A protein surface that mixes oily side chains with charged ones poses a chemical problem: a binder must cover the oily parts closely without stranding a charge away from water. The surface here belongs to an Rpn family recombination-promoting nuclease/putative transposase from a Poribacteria bacterium, and the binder is a 63-residue miniprotein. Every structure and outcome below is computed, and none is measured.

Target sequence: MAQDYDNIGKKLWADHAEDLSRFVLDINDVEVLADLDTEQQIIERQTDITKRVRVNNQEAILHVELQLRDSTREPMWARNAQYQGYLVGKYQIPVYSNVIYFRPRAGRNDPGGYTYEWHGYEHTNRYKVMRLIEIDGQAILERQAPGLLPFTL

Starting binder: MTLSEINNKFLKLVEEGEDPEETAKEAIELALKAEEFGEEEEDPKIKQLAYALAMLYFAYAFQ

Here is the predicted structure of the unmutated complex.
């Protein structure tokens, strides 16, 4: 199991990391510059996808948090603020953070961040919330087709 | 099998799967099917989606 899955995973990630990045960012001009997963990717660790990318000729960190279900111990907006803060401090370039929920009922109430003002201070953190059940290939095809067909015209 | 059908099978697997080992195996099989769909697809946006889904299904298998 582990050996076969390792080989499949290596091939998928070598071949398609840019396609995932472009899909998550919804931007075509994306190039993956470095895979940061190997520093932090252990099968038993937190399920993050982290890449250094070039987006429209500017370097950034693409961060994707993979969630099976809603966070129960700590709200996602609080957990994400910690991760984005760490990445900003470590790499000192913009961070594009995303949370993807797998279970159909998960993520419905994730606000995608927080903003507050308090005694002259202001804190804002934002991330994109994506739910796999809302990724409808037919609906995406319909939006893509009307807006981009024919692609070469 | 359309890409939408592949994704619907994955969503059902995530909702209804009971055996972690079988669930992971099925997710990897769906990842390979999504990749195969992408290989044959001519529309670059649909190709990109298929490959993205393949990677997401594979990542799920290790959770």
């Amino acid at each position: 199991m582990a050996q076969d899955y390792d080989n499949i995973g290596k091939k998928l990630w070598a071949d398609h990391a840019e396609d995932l990045s472009r899909f998550v960012l919804d931007i075509n001009d994306v190039e993956v510059l470095a895979d940061l997963d190997t520093e932090q990717q252990i099968i038993e660790r937190q399920t993050d996808i982290t890449k250094r990318v070039r987006v429209n000729n500017q370097e950034a960190i693409l961060h994707v948090e993979l969630q099976l279900r809603d966070s129960t111990r700590e709200p996602m907006w609080a957990r994400n603020a910690q991760y984005q803060g760490y990445l900003v401090g470590k790499y000192q370039i913009p961070v594009y953070s995303n949370v993807i929920y797998f279970r159909p009922r998960a993520g419905r109430n994730d606000p995608g961040g927080y903003t507050y003002e308090w005694h002259g201070y202001e804190h804002t953190n934002r991330y994109k919330v994506m739910r796999l059940i809302e990724i409808d290939g037919q609906a995406i095809l319909e939006r893509q087709a009307p807006g981009l067909l024919p692609f070469t015209l | 099998m359309t890409l939408s059908e592949i994704n619907n099978k994955f969503l059902k697997l995530v909702e209804e799967g009971e055996d972690p080992e079988e669930t992971a195996k099925e997710a990897i099989e769906l990842a390979l099917k999504a990749e195969e769909f992408g290989e044959e697809e001519e529309d670059p946006k649909i190709k990109q989606l298929a490959y993205a889904l393949a990677m997401l299904y594979f990542a799920y298998a290790f959770q």

Each variant is made by editing the current lead, which at first is the starting binder, and is compared with it.

## Variant 1

Problem: The starting binder has no reliable placement on the target, so its contacts are unknown. Does Leu53→Met + Phe62→Asp, in its third helix, do anything to predicted binding?

Solution: Yes, it weakens it, and both edits are dropped. The placement stays uncertain, so contacts offer no explanation, though swapping an aromatic ring for a charge may remove useful hydrophobic surface.

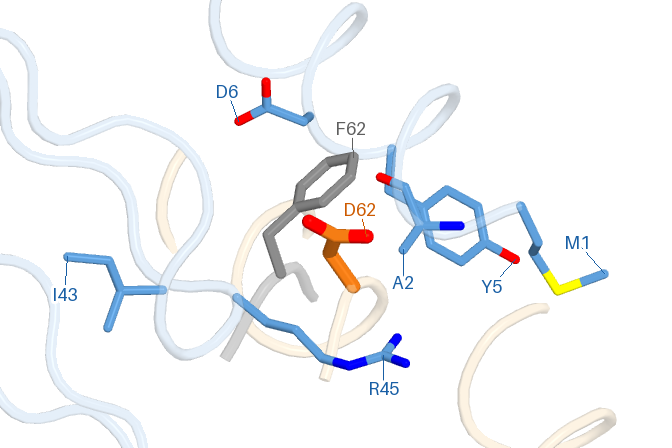
Phe62→Asp near target Tyr5, Ile43 and Arg45, with the old side chain gray, the new one orange and target residues blue. The close-ups each come from a single predicted structure, whose polar contacts are dashed; the description keeps to bonds found in a majority of the models.

## Variant 2

Problem: Binder Gln48 and Leu56, also in helix 3, likewise have no known partners. In which direction does Gln48→Arg + Leu56→Met shift predicted affinity?

Solution: Downward, so the starting binder remains the current lead. Again no dependable complex emerges to show why.

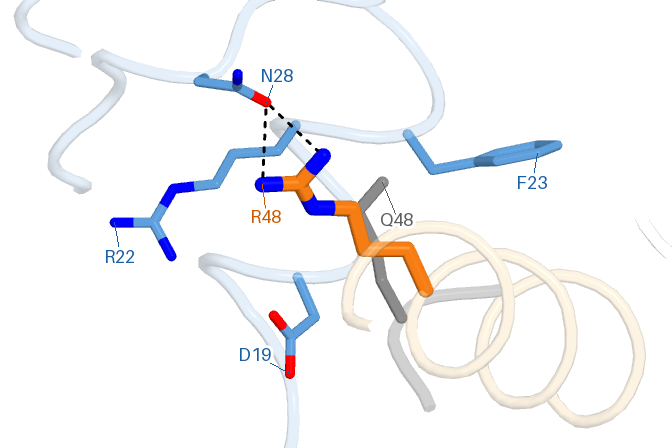
Gln48→Arg with target Asp19, Arg22 and Phe23.

## Variant 3

Problem: Binder Asn7 lies in helix 1 and Gln63 ends the chain, neither with established contacts. Is Asn7→His + Gln63→Leu neutral for predicted binding?

Solution: No, it is highly beneficial, and this becomes the current lead. The binder now takes a defined position. His7 hydrogen-bonds to the backbone of target Leu132 and Ile135, while Leu63 nestles against target Thr47, Leu66, Leu68 and Phe102. Leucine plausibly suits that oily patch better than a polar amide, but either edit could be responsible.

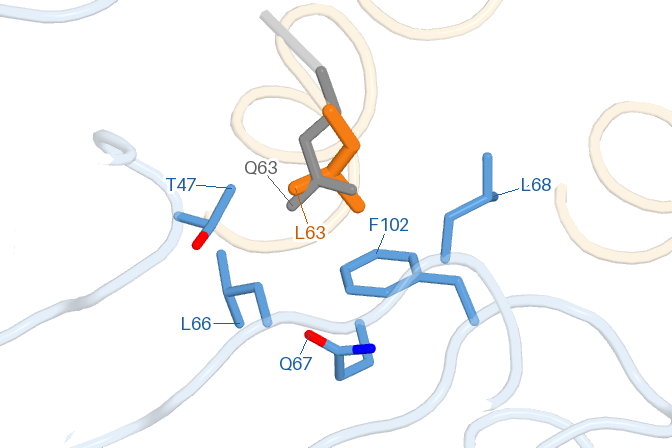
Gln63→Leu with target Thr47, Leu66, Leu68 and Phe102.

## Variant 4

Problem: Binder Phe10 rests on target Phe102 and Leu132, and binder Leu56 on target Leu20, Ile100 and Phe102. Binder Lys45 has no steady partner. Is the binder predicted to be worse after Phe10→Trp + Lys45→Glu + Leu56→Trp?

Solution: Yes, far worse, and the edits are discarded. The complex loses its defined arrangement, perhaps because two tryptophans crowd the same patch around target Phe102.

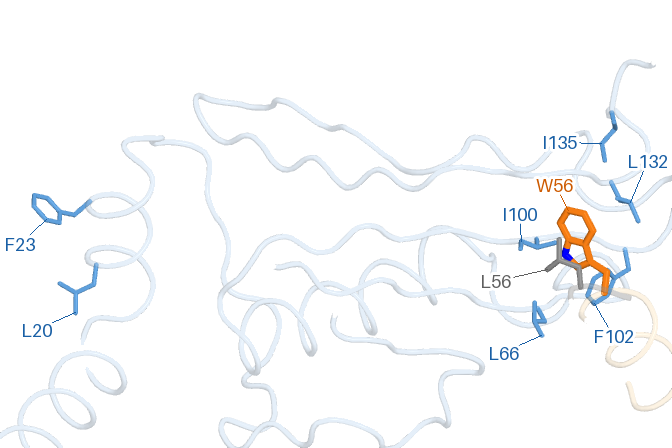
Leu56→Trp with target Leu20, Ile100 and Phe102.

## Variant 5

Problem: Binder Gly38, in helix 2, makes no lasting target contact, while Ala52, in helix 3, touches target Leu20 and Phe23. A colleague expects Gly38→Ala + Ala52→Val to bind more poorly. Does the prediction agree?

Solution: No, modelled binding is stronger, and both edits carry forward. Val52 keeps those partners and adds target Asp19. Nearby, binder Ala54 gains target Leu12, and binder Met55 and Ala59 gain target Trp13, although a few contacts elsewhere lapse. Valine may fill the space better, and Ala38, still without a partner, may steady its helix.

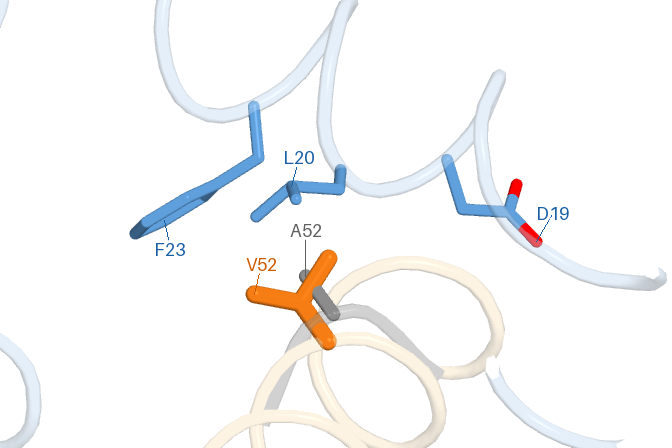
Ala52→Val with target Asp19, Leu20 and Phe23.

## Variant 6

Problem: Binder Leu11 lies against target Leu132 and Ile133, binder Ala59 meets target Trp13, and binder Asn8 has no regular partner. Does Asn8→His + Leu11→Phe + Ala59→Thr affect computed binding at all?

Solution: Yes, it weakens it greatly, and the current lead stays. His8 finds no partner, Phe11 adds target Pro104, and Thr59 hydrogen-bonds to target Trp13 and touches Leu66. Binder Met55 loses its backbone hydrogen bond to that tryptophan, but the contacts hardly explain so large a drop.

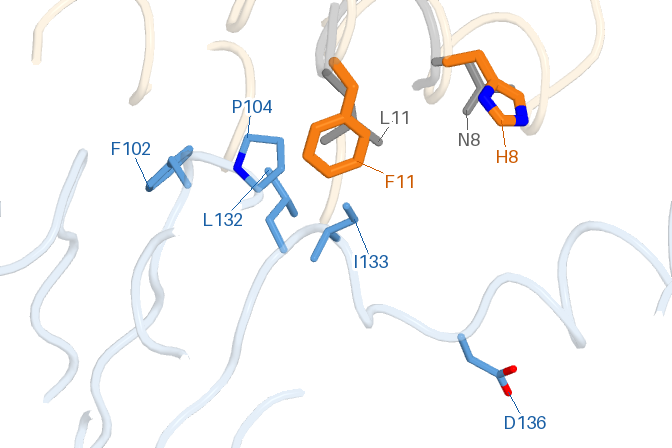
Leu11→Phe + Asn8→His with target Pro104, Leu132 and Ile133.

## Variant 7

Problem: Binder Phe58 covers target Tyr5, Ile8, Gly9 and Leu12, whereas Gly17, in a loop, and Ala61, in helix 3, make no steady contact. Which way does Gly17→Ser + Phe58→Trp + Ala61→Pro move expected affinity?

Solution: Upward, and all three edits enter the current lead. Ser17 forms a backbone hydrogen bond with target Arg103. Trp58 keeps the old partners except Leu12, and Pro61 has none. Binder Pro20 and Leu63 also pick up target Leu68 and Leu66, respectively, while Ala59 leaves target Trp13. A better-anchored loop or the broader ring may help, but their shares cannot be separated.

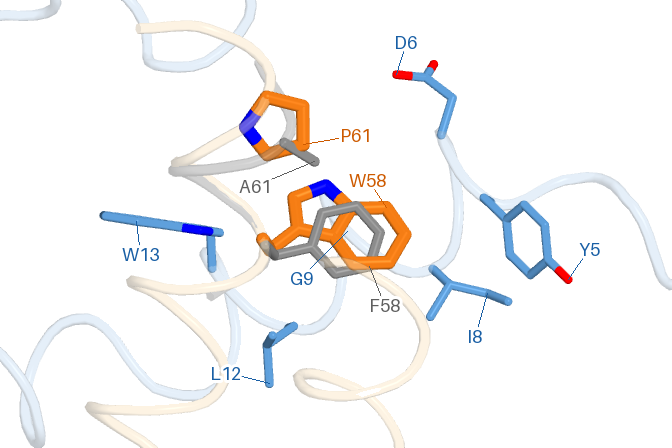
Phe58→Trp + Ala61→Pro with target Tyr5, Ile8, Gly9 and Leu12.

## Variant 8

Problem: Binder Phe10 contacts target Phe102 and Leu132, and binder Val52 contacts target Asp19, Leu20 and Phe23. Is Phe10→Leu + Val52→Arg a neutral change in the model?

Solution: No, it is severely detrimental and is not kept. The binder has no trustworthy placement. Arginine probably fits badly against the oily Leu20 and Phe23, even with an aspartate nearby, and leucine may cover less than the ring it replaces.

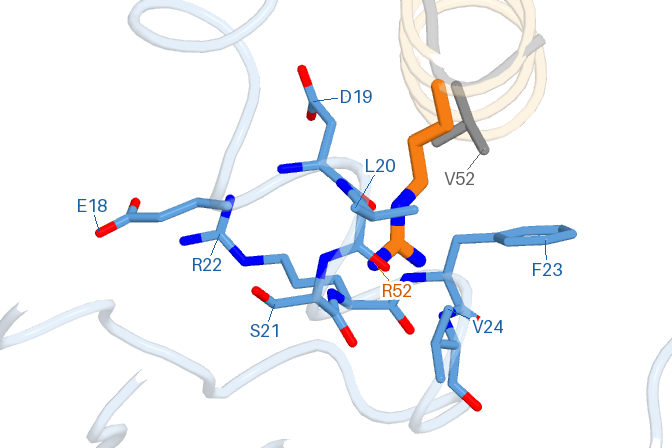
Val52→Arg laid onto the earlier design's pose, with target Asp19, Leu20 and Phe23.

## Variant 9

Problem: Binder Ser17 has its backbone hydrogen bond with target Arg103, and binder Gln48 leans on target Asp19. Does Ser17→Tyr + Gln48→Lys make a worse predicted binder?

Solution: Yes, much worse, so the current lead stands. Tyr17 only grazes Arg103, and binder Val14 loses target Phe102. Lys48 still touches Asp19 but forms no salt bridge. The bulky tyrosine may unsettle the loop, with no new charge pair to compensate.

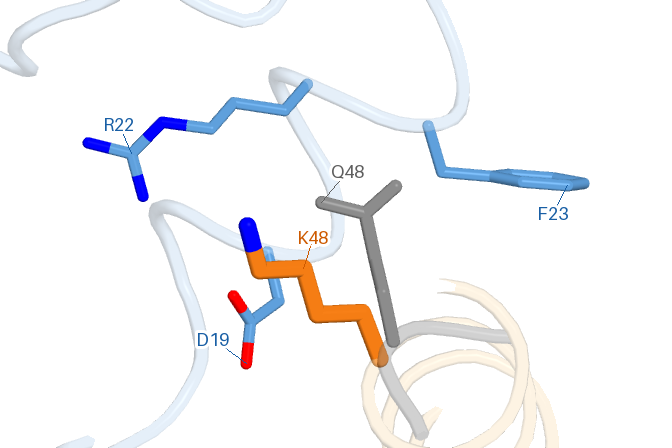
Gln48→Lys with target Asp19, Arg22 and Phe23.

## Variant 10

Problem: Binder Glu35, in helix 2, lies against target Leu12. Binder Leu53 just brushes target Ile135, and binder Lys45 has no steady partner. My colleague thinks Glu35→Thr + Lys45→Tyr + Leu53→Phe binds more poorly. Is that the prediction?

Solution: Yes, by a wide margin, and the edits are set aside. No reliable complex remains to reveal the cause. Threonine favors helices less than glutamate does, and the added rings might disturb the binder's own packing.

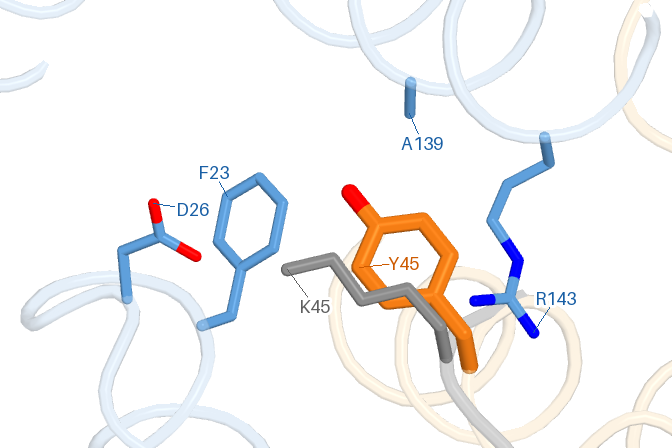
Lys45→Tyr with target Phe23, Asp26 and Arg143.

## Variant 11

Problem: Early in helix 2, binder Pro20 touches target Leu68 and binder Glu21 forms a salt bridge with target Arg45. Binder Ile46 makes slight contact with target Arg143. Does Pro20→Leu + Glu21→Gln + Ile46→Tyr alter predicted binding?

Solution: Yes, it weakens it sharply, and nothing carries forward. The binder's position becomes uncertain. Glutamine cannot supply the charge for the salt bridge, and losing proline may loosen the start of the helix.

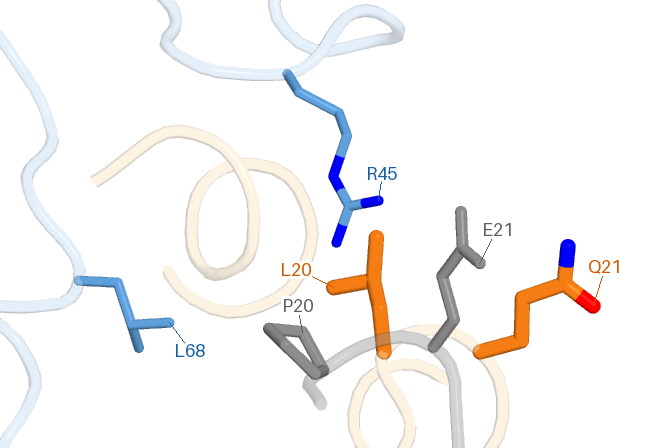
Pro20→Leu + Glu21→Gln laid onto the earlier design's pose, with target Arg45 and Leu68.

## Variant 12

Problem: Binder Glu21 pairs with target Arg45, and binder Tyr51, in helix 3, rests against target His16. In which direction does Glu21→Tyr + Tyr51→Lys shift computed affinity?

Solution: Steeply downward, leaving the current lead in place. Lys51 keeps His16 and gains a salt bridge with target Asp19, but Tyr21 has no steady partner. Binder Glu35 trades target Leu12 for a hydrogen bond to His16, and binder Trp58 loses target Tyr5 and Gly9. The new charge pair apparently cannot repay the lost one and the thinner packing.

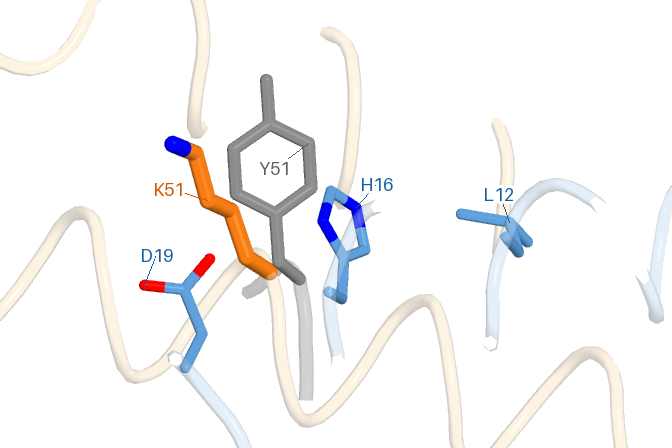
Tyr51→Lys with target Leu12, His16 and Asp19.

## Variant 13

Problem: Binder Glu18, in the loop, shares a backbone hydrogen bond with target Arg69, and binder Glu35 touches target Leu12. Is Glu18→Tyr + Glu35→Asp expected to be neutral?

Solution: No, it is predicted to be very detrimental and is dropped. Tyr18 keeps the bond and adds target Arg103, while the shorter Asp35 scarcely reaches Leu12. Binder His7 loses target Asp136, and binder Leu32 gains target Ile8. These modest shifts explain little, though removing a negative charge near two arginines may matter.

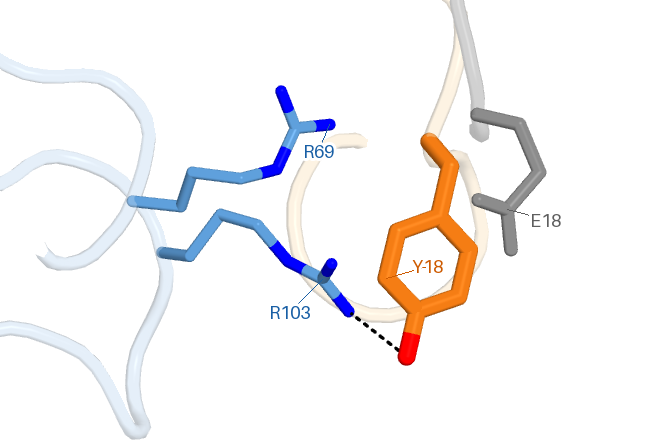
Glu18→Tyr with target Arg69 and Arg103.

## Variant 14

Problem: Binder Val14, in helix 1, contacts target Phe102 and Arg103 and has a backbone hydrogen bond with the latter. Binder Leu32 skims target Ile8. Is modelled binding worse after Val14→His + Leu32→Met?

Solution: Yes, far worse, so neither edit stays. His14 touches only Arg103, without the hydrogen bond, and Met32 has no steady contact. Binder Ser17 also loses its bond to Arg103, Pro20 leaves target Leu68, and His7 leaves target Asp136. The larger, more polar histidine may displace the neighboring loop.

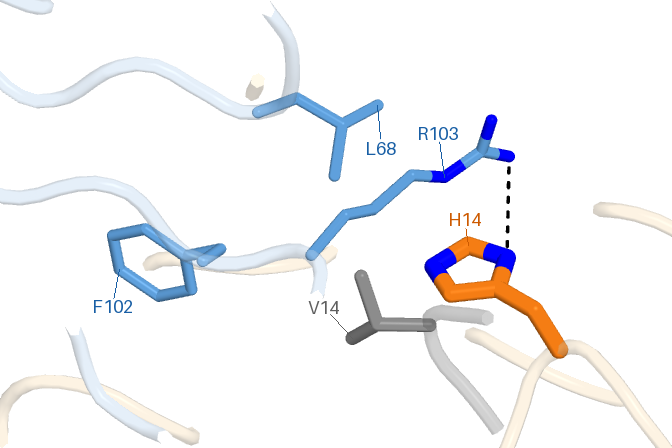
Val14→His with target Leu68, Phe102 and Arg103.

## Variant 15

Problem: Binder Pro20 and Leu63 both meet target Leu68, and Leu63 also reaches target Leu66 and Phe102. A colleague suspects that Pro20→Glu + Leu63→Trp binds more poorly. Does the model concur?

Solution: Yes, predicted binding falls a long way, and the current lead is retained. The complex is no longer well defined. One oily patch receives both a charge and a much larger ring, and either could spoil the fit.

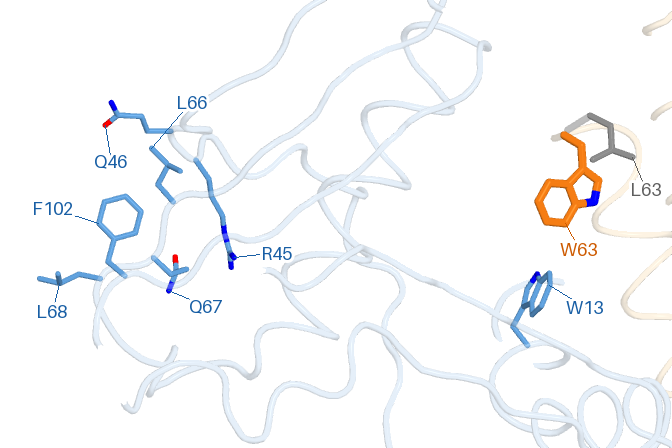
Leu63→Trp with target Leu66, Leu68 and Phe102.

## Variant 16

Problem: Binder His7 hydrogen-bonds to the backbone of target Leu132 and touches Asp136. Binder Val52 sits against target Asp19, Leu20 and Phe23. Does His7→Tyr + Val52→Pro do anything to expected binding?

Solution: Yes, it weakens it drastically, and the edits are discarded. No dependable placement survives. Proline probably distorts the middle of helix 3, and tyrosine may not reproduce histidine's hydrogen-bond geometry.

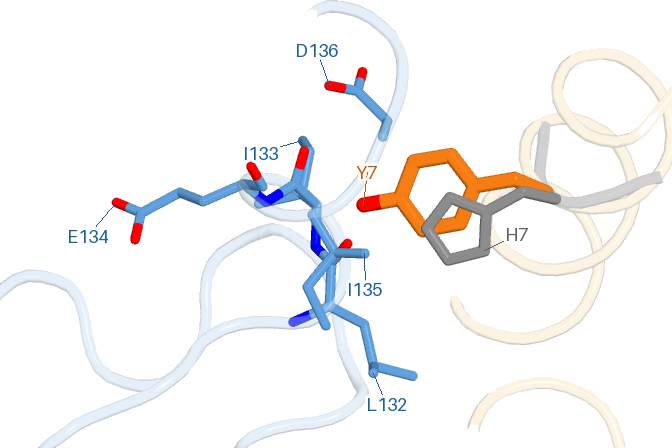
His7→Tyr laid onto the earlier design's pose, with target Leu132, Ile135 and Asp136.

## Variant 17

Problem: Binder Glu21 pairs with target Arg45. Binder Met55 spans target Leu12, Trp13, His16 and Leu20, with a backbone hydrogen bond to Trp13. Which way does Glu21→Tyr + Met55→Ile move predicted affinity?

Solution: Far downward, and the current lead holds. Tyr21 again finds no partner. Ile55 keeps the neighbors but not the hydrogen bond, and binder Trp58 loses target Ile8. New salt bridges from binder Glu15 to target Arg105 and binder Glu18 to target Arg69 evidently do not compensate. Every replacement of Glu21 accompanies a large drop, which suggests that its charge matters, although it is never edited alone.

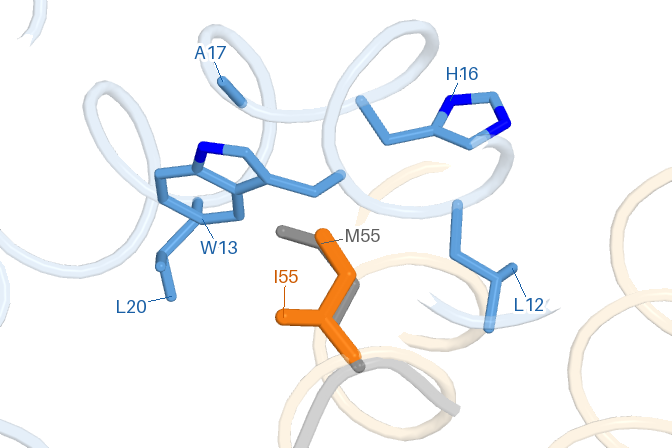
Met55→Ile with target Leu12, Trp13, His16 and Leu20.

## What this target wants

The best design is variant 7, with a confidently modelled interface and far better predicted binding than the start. It carries Asn7→His + Gly17→Ser + Gly38→Ala + Ala52→Val + Phe58→Trp + Ala61→Pro + Gln63→Leu.

Final binder: MTLSEIHNKFLKLVEESEDPEETAKEAIELALKAEEFAEEEEDPKIKQLAYVLAMLYWAYPFL

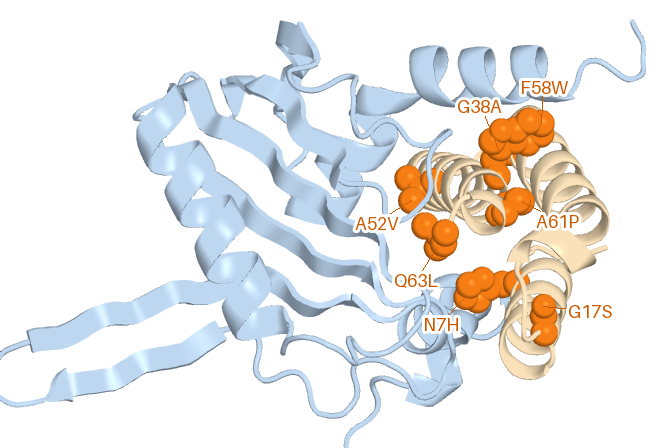
The whole final complex, with the target pale blue, the binder pale orange and side chains that differ from the start as orange spheres.

The predictions favor closely sized hydrophobic side chains across two regions. Binder Phe10, Val14, Pro20, Leu56, Tyr60 and Leu63 cover the patch around target Leu68 and Phe102, with binder Leu11 alongside on target Leu132 and Ile133. In helix 3, a compact Val52 meets target Leu20 and Phe23, a flexible Met55 spans target Leu12 to Leu20, and an aromatic Trp58 lies over target Tyr5, Ile8 and Gly9.

Around this packing, they favor polar anchors: binder His7 bonded to the backbone of target Leu132, and backbone hydrogen bonds from binder Val14, Glu15 and a small Ser17 to target Arg103. Acidic side chains meet target arginines, with binder Glu21 facing Arg45 and binder Glu41 and Asp43 facing Arg143.

They disfavor extra bulk around target Phe102, charges against oily patches, proline midway along helix 3, and giving up existing anchors for new contacts. Because every variant combines edits, each of these preferences remains an inference.